The target is a DC-UbP/UBTD2 N-terminal domain-containing protein from green plants (Viridiplantae). Its sequence is: MGCVGSKEKGEPEPRGKRIRKPRPWKQEMPITRAEIKRMREEFWDTAPHYGGKKEIWDALRVAVEADLSMAQTIVESAGIIVSSEDLSCCYDERGAKYDLPNYVLSDPVNLKD

The site spans helices, strands and loops, and faces an antibody Fv whose starting sequence is: VH: EVQLVQSGAEVKKPGSSVKVSCKASGYTSTRYNIHWVRQAPGQGLEWIGEIDPEFGITKYNQKFKDRATLTVDKSTSTAYMELSSLRSEDTAVYYCARNGEAQPPYAFAVWGQGTLVTVSS VL: DIQMTQSPSSVSASVGDRVTITCKASQSIDKFLAWYQQKPGKSPKLLIYKASTLQSGVPSRFSDSGSGTDFTLTISSLQPEDFATYFCQQGYTPPFTFGGGTKVEIK

This is the structural model for those sequences.
Amino acid sequence: MGCVGSKEKGEPEPRGKRIRKPRPWKQEMPITRAEIKRMREEFWDTAPHYGGKKEIWDALRVAVEADLSMAQTIVESAGIIVSSEDLSCCYDERGAKYDLPNYVLSDPVNLKD
Amino acid sequence: EVQLVQSGAEVKKPGSSVKVSCKASGYTSTRYNIHWVRQAPGQGLEWIGEIDPEFGITKYNQKFKDRATLTVDKSTSTAYMELSSLRSEDTAVYYCARNGEAQPPYAFAVWGQGTLVTVSS
Amino acid sequence: DIQMTQSPSSVSASVGDRVTITCKASQSIDKFLAWYQQKPGKSPKLLIYKASTLQSGVPSRFSDSGSGTDFTLTISSLQPEDFATYFCQQGYTPPFTFGGGTKVEIK
Repeated sequence: MGCVGSKEKGEPEPRGKRIRKPRPWKQEMPITRAEIKRMREEFWDTAPHYGGKKEIWDALRVAVEADLSMAQTIVESAGIIVSSEDLSCCYDERGAKYDLPNYVLSDPVNLKD
Repeated sequence: EVQLVQSGAEVKKPGSSVKVSCKASGYTSTRYNIHWVRQAPGQGLEWIGEIDPEFGITKYNQKFKDRATLTVDKSTSTAYMELSSLRSEDTAVYYCARNGEAQPPYAFAVWGQGTLVTVSS
Repeated sequence: DIQMTQSPSSVSASVGDRVTITCKASQSIDKFLAWYQQKPGKSPKLLIYKASTLQSGVPSRFSDSGSGTDFTLTISSLQPEDFATYFCQQGYTPPFTFGGGTKVEIK
């Protein structure tokens, strides 16, 4: 039998689940793009006050705007553990929890013009 | 429909314990911490503590830390608040509550109906 | 613990009146304040959070102002359904503490 070759250099396994697209969701009362933008800015301004690390919050903010491949890379390099199918529930390596609501993850199906 | 449904009223003697339940429905219960708040007759509201239902991580108001125990049963989506060594001043309506999807963690948009606990001789 | 001092403890008012309720925190809570309405025998109802954001479905006659330590809830023109008790709450740091309440009654 021939020589044993070296193992393929693999990428590190992802921590937590592979990220999927957020499930479609419907706002209880239709809202405008300006309103959802304001809600998102308010979320990112407020959420870090309750815990977690600034660099993790910053990474998540970038990840939710990225395509799935880039989002996966961002969370892996930041040490973010994804416990949900999408980015809605994440943890850092010290166990801090990062909850992202639907309106941060995606537009609702009933956004007003 | 998002709901928090609490167990019924209780009458207890001093020195005993009470365990109030709070069943969550209409949403993914592990996404939201459950807070417990009480209101004595003719008085304001008092935060007891909160629990992360995914991991059972708790925070307590120091006033209650030695007597209050918050737990969750993930399989039934039910949170529990147990208060031991009851005294007459523990007579109150006990609420469970959570924030809403759009609200920060402290802003309780959803409340249970309340559970009256009466402590009397 | 952050004390929340609410005044007045009660107000007698008529339909159409402007009602103002104040809430003072013992230390800065930034904008991390919520207001609740409670009717007898009912659970509290969230009106306003983050010291400016009206909860969905709450009438525009409700507003607040302030940041830091001093906050004000205003009902611009009192309606029959507004007779209730009102509480402020800080959400800056646990334990999350509430004001003592303001009962708004019919004059």

At the outset, the light chain (LC) meets the target's helical residues Glu42, Thr46, His49 and Tyr50. The heavy chain (HC) also touches Tyr50, and reaches Tyr91 and Lys97 on the target's strands. Numbering runs sequentially along each chain. All structures and effects of swaps here are computed predictions, and none has been measured.

Problem. LC Phe32, in CDR-L1, rests against target Thr46, His49 and Tyr50. Should LC Phe32Ile go into the affinity-maturation round?

Solution. No; it is predicted to undermine binding, and the starting design remains the incumbent. The variant cannot be placed reliably on the target, so its contacts are unknown. A branched aliphatic side chain may be a poor substitute for a flat ring on this helical surface.

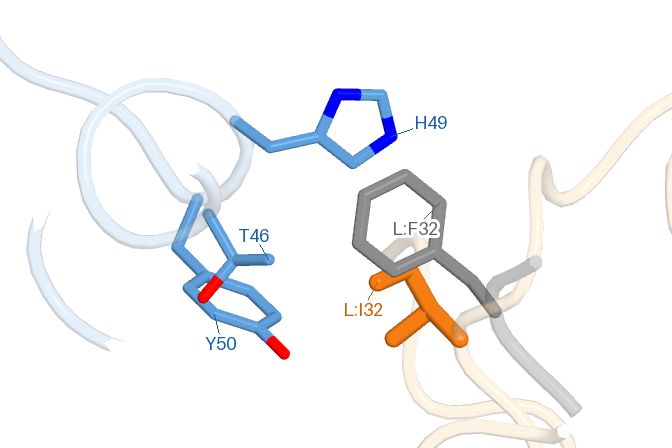
LC Phe32Ile beside target Thr46, His49 and Tyr50, with the old side chain in gray, the new one in orange and target residues in blue. The close-ups each come from a single predicted structure, whose polar contacts are dashed; the text counts only contacts that most of the models share.

Problem. HC Tyr106, in CDR-H3, lies against target Tyr50. Does binding survive HC Tyr106Arg intact?

Solution. No, predicted binding weakens, and the incumbent stays. No trustworthy arrangement of the complex emerges. Trading an aromatic ring for a flexible, charged chain probably costs useful packing around target Tyr50.

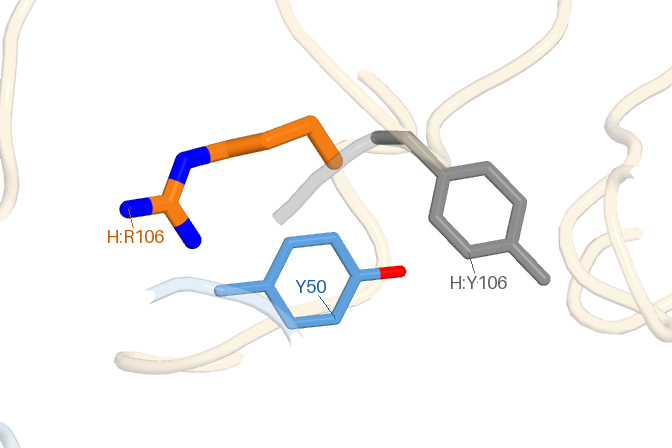
HC Tyr106Arg beside target Tyr50.

Problem. HC Ala102, in CDR-H3, only grazes target Met39 and Tyr103. Which tag fits the HC Ala102Asn design: better, worse or tie?

Solution. Better, by a large predicted margin, and it becomes the incumbent. The new asparagine fits against target Pro101 and Asn102 and hydrogen bonds to the latter's backbone. The antibody also shifts on the target, losing the backbone hydrogen bond from HC Thr30 to target Lys97 and the packing of LC Lys50 against target Glu42. The amide seems to provide an anchor that a methyl group cannot, and one worth more than those losses.

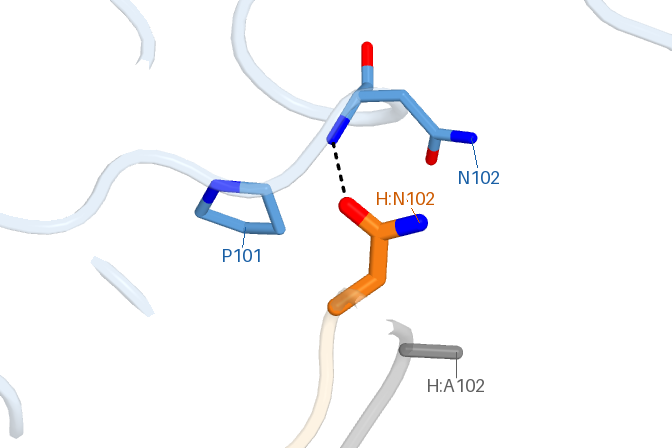
HC Ala102Asn beside target Pro101 and Asn102, with the old binder laid onto the new pose.

Problem. HC Arg31, in CDR-H1, hydrogen bonds to target Ser88, touches Cys89 and bonds through its own backbone to Lys97. Is it true that HC Arg31Thr would impair recognition of the target?

Solution. True, recognition is predicted to suffer, so arginine stays. Threonine retains only the backbone bond to target Lys97, and the antibody's position shifts. It is probably too short to reach target Ser88 and Cys89.

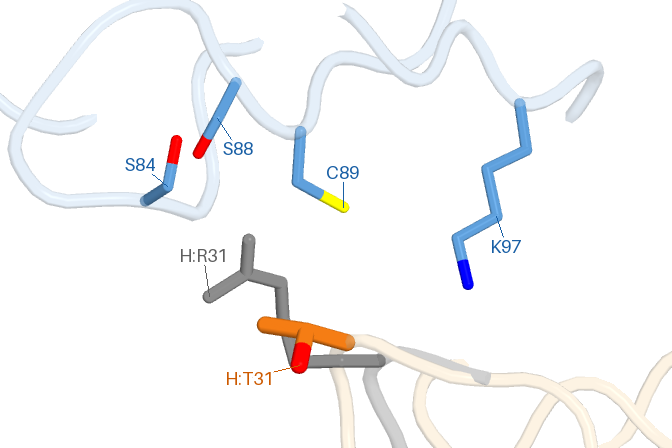
HC Arg31Thr with target Ser84, Ser88, Cys89 and Lys97.

Problem. HC Ile57, in CDR-H2, sits against target Gly95. How does HC Ile57Thr look for binding?

Solution. Unremarkable, with predicted binding about the same, and the incumbent is kept. The smaller, more polar threonine makes no consistent contact with the target, which suggests that the touch on Gly95 from this position contributes little.

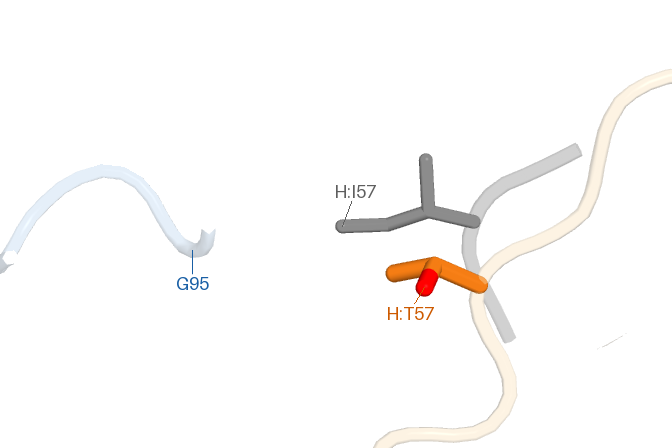
HC Ile57Thr near target Gly95.

Problem. In the incumbent, LC Phe32 still covers target Thr46, His49 and Tyr50. Should LC Phe32His go into the affinity-maturation round?

Solution. Optional; modelled binding seems unaffected, and phenylalanine is retained. Histidine keeps the packing against target Thr46 and Tyr50, loses His49 and adds a hydrogen bond to Tyr50. Its flat aromatic ring may explain why it is tolerated where isoleucine is not.

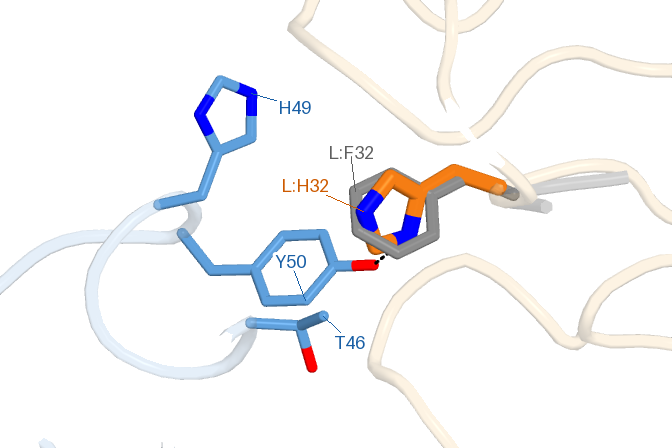
LC Phe32His with target Thr46, His49 and Tyr50.

Problem. HC Arg31 engages target Ser88 and Cys89, while its backbone bonds to target Lys97. Does binding survive HC Arg31Met intact?

Solution. No, it weakens in the prediction, and the swap is dropped. Methionine lies against target Ser84 and Cys89 and preserves the backbone bond to Lys97, but the hydrogen bond to Ser88 is gone. Since a short polar residue and a long nonpolar one both fall behind, the position probably benefits from arginine's combination of reach and a charged, hydrogen-bonding tip.

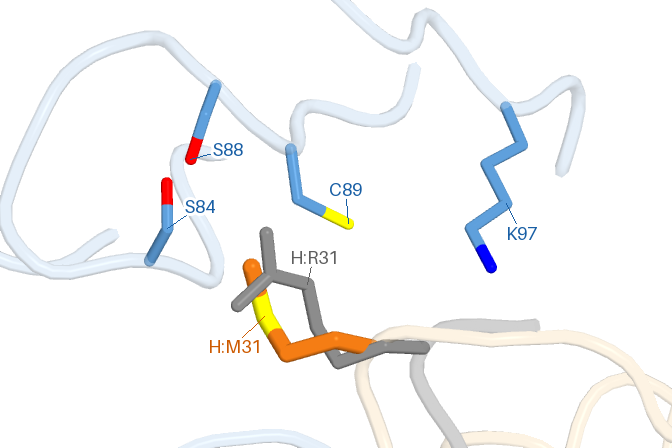
HC Arg31Met with target Ser84, Ser88, Cys89 and Lys97.

Problem. HC Phe55, in CDR-H2, leans on target Tyr91. Is the HC Phe55Ile design better, worse or a tie?

Solution. Better in predicted binding, and it takes over as the incumbent. Isoleucine keeps the contact with target Tyr91 and also meets Gly95. A more compact aliphatic group may settle against these strands more easily than a rigid ring, especially where glycine leaves the backbone accessible.

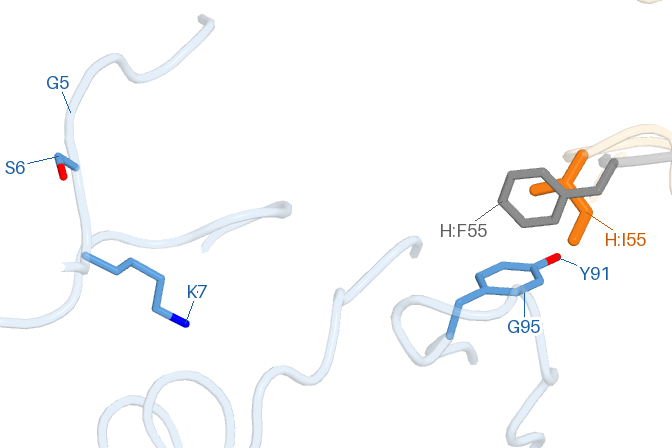
HC Phe55Ile with target Tyr91 and Gly95, along with Gly5, Ser6 and Lys7.

Problem. LC Gly91, in CDR-L3, hydrogen bonds through its backbone to target Tyr50. The statement is that LC Gly91Asp would impair recognition of the target. True?

Solution. Not true; recognition is predicted to improve, and this design becomes the incumbent. Aspartate now makes the hydrogen bond to target Tyr50 with its side chain, and HC Pro104 gains contact with the same tyrosine. A carboxylate is a good acceptor for a phenolic hydroxyl, so the gain may reflect both this bond and the closer enclosure of the ring.

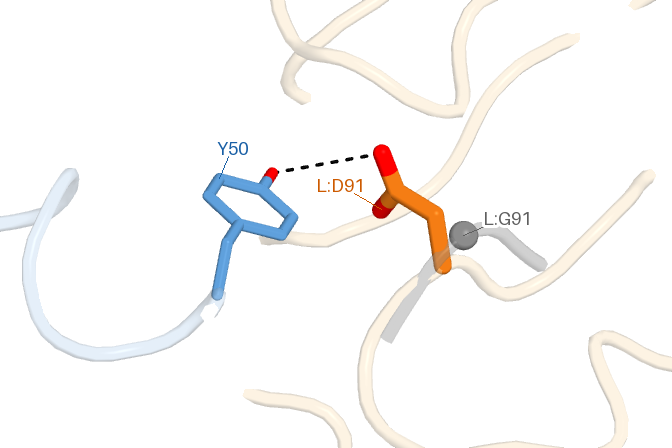
LC Gly91Asp beside target Tyr50.

Problem. HC Pro53, in CDR-H2, has no lasting contact with the target. How does HC Pro53Ser look for binding?

Solution. Unremarkable; computed binding hardly moves, and proline stays. Serine does not engage the target either, and the loop apparently tolerates losing proline's rigidity.

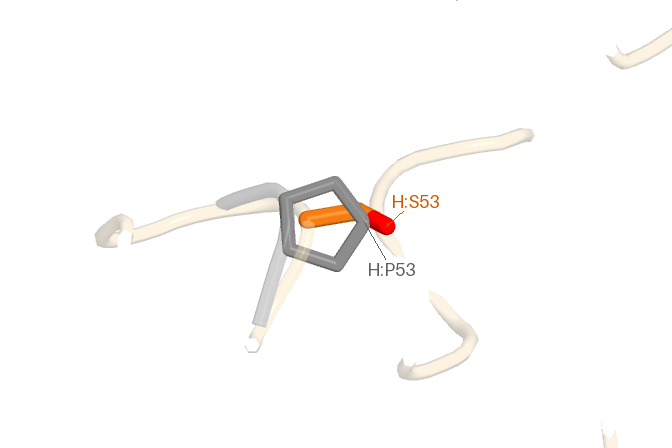
HC Pro53Ser, with no target residue close enough to be drawn.

Problem. With LC Asp91 now in place, LC Phe32 continues to touch target Thr46, His49 and Tyr50. Should LC Phe32Tyr go into the affinity-maturation round?

Solution. Optional; expected binding is much the same, so the incumbent holds. Tyrosine packs against the same target residues. The ring seems to do the work, with no evident benefit from the added hydroxyl.

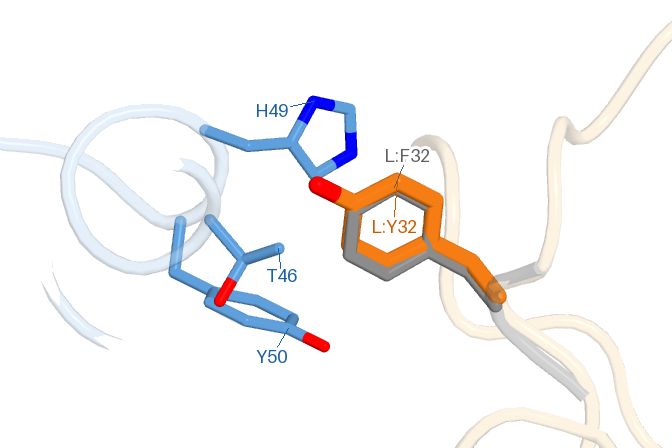
LC Phe32Tyr with target Thr46, His49 and Tyr50.

Problem. LC Asp91 forms a hydrogen bond with target Tyr50. Does binding survive LC Asp91Trp intact?

Solution. No, predicted binding weakens sharply, and aspartate is kept. The complex is too uncertain for new contacts to be assigned. Tryptophan removes the carboxylate, and its bulk probably crowds a space that accommodates glycine or aspartate.

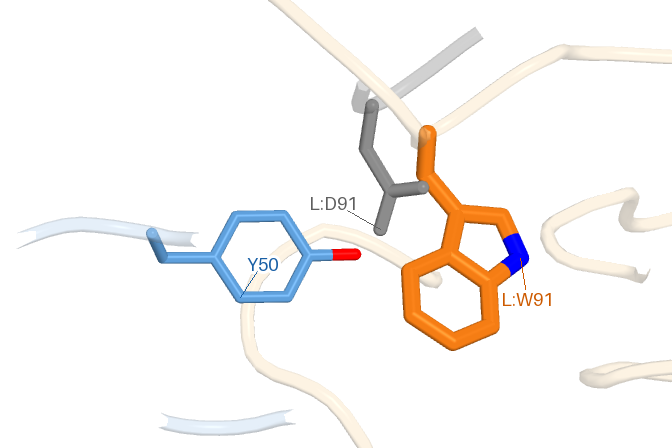
LC Asp91Trp beside target Tyr50.

Problem. The ring of LC Phe32 lies across target Thr46, His49 and Tyr50. Which tag belongs on LC Phe32Gln: better, worse or tie?

Solution. Worse, by a large predicted margin, leaving the incumbent in place. This design has no dependable placement on the target, so the reason must be inferred from the series. Phenylalanine, histidine and tyrosine all serve here, whereas isoleucine and glutamine do not, which points to an aromatic ring mattering more than polarity.

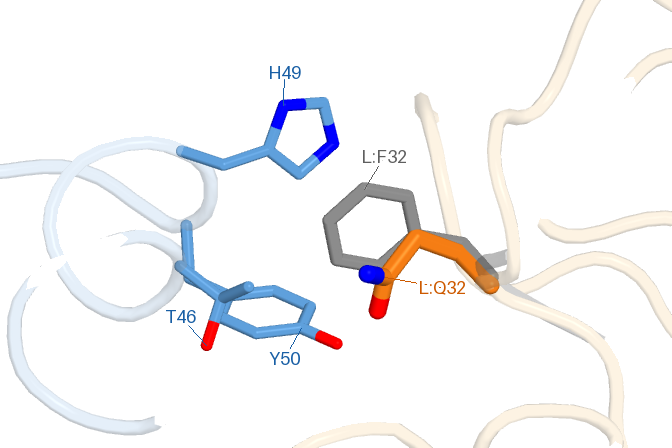
LC Phe32Gln with target Thr46, His49 and Tyr50, the variant laid onto the earlier design's pose.

Problem. HC Ile55 nestles against target Tyr91 and Gly95. Is it true that HC Ile55Leu would impair recognition of the target?

Solution. Not true; modelled recognition stays steady, and isoleucine is carried forward. Leucine touches the same target residues, suggesting that an aliphatic side chain of this size suits the spot wherever it branches.

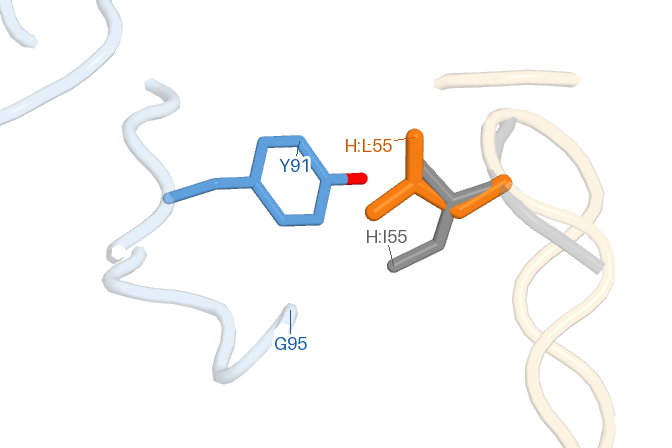
HC Ile55Leu with target Tyr91 and Gly95.

Problem. HC Lys59, in CDR-H2, just brushes target Tyr50. How does HC Lys59Gln look for binding?

Solution. Unremarkable, with predicted binding essentially unchanged, and the incumbent stands. Glutamine forms no persistent contact with the target. Neither lysine's charge nor its glancing touch appears to count for much.

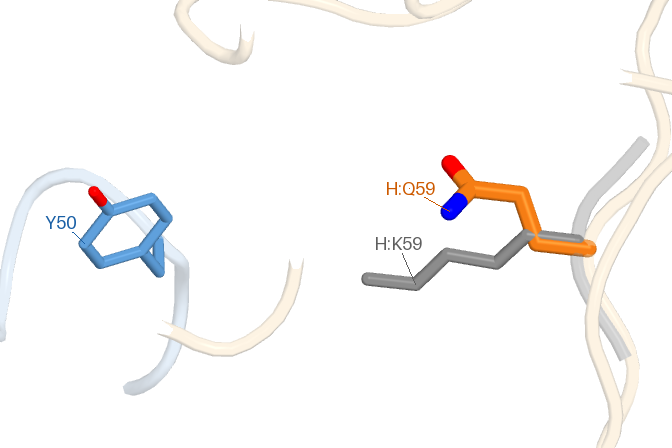
HC Lys59Gln near target Tyr50.

The best design overall carries HC Phe55Ile/Ala102Asn and LC Gly91Asp. It is predicted to bind far better than the start, and its interface is modelled with confidence. Its sequence is: VH: EVQLVQSGAEVKKPGSSVKVSCKASGYTSTRYNIHWVRQAPGQGLEWIGEIDPEIGITKYNQKFKDRATLTVDKSTSTAYMELSSLRSEDTAVYYCARNGENQPPYAFAVWGQGTLVTVSS VL: DIQMTQSPSSVSASVGDRVTITCKASQSIDKFLAWYQQKPGKSPKLLIYKASTLQSGVPSRFSDSGSGTDFTLTISSLQPEDFATYFCQQDYTPPFTFGGGTKVEIK

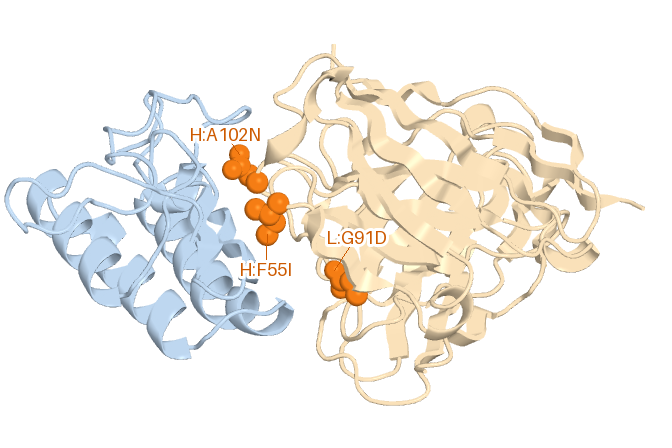
The whole final complex, with the target in pale blue, the binder in pale orange and the side chains that differ from the start as orange spheres.

The predictions favor a binder that surrounds target Tyr50 with rings and offers it a hydrogen-bond partner. That means an aromatic residue at LC 32, aspartate at LC 91 and tyrosine at HC 106, with HC Pro104 and Pro105 packed alongside. They strongly favor asparagine over alanine at HC 102, where in the final model it bonds to the backbone and side chain of target Asn102 and lies against Pro101 and Tyr103.

Along the strands, the predictions favor isoleucine or leucine at HC 55, against target Tyr91 and Gly95. They also favor arginine at HC 31, which in the final model bonds to target Ser88 and forms a salt bridge with Asp99, despite lying near the like charge of Lys97. LC Lys31 and Lys50 form salt bridges with target Glu42, though no swap tests their worth.

HC 53, 57 and 59 tolerate the swaps tried but gain nothing from them. The changes to avoid, on these predictions, are removing the ring at LC 32, putting arginine at HC 106, giving up the long, charged side chain at HC 31, and placing a residue as bulky as tryptophan at LC 91.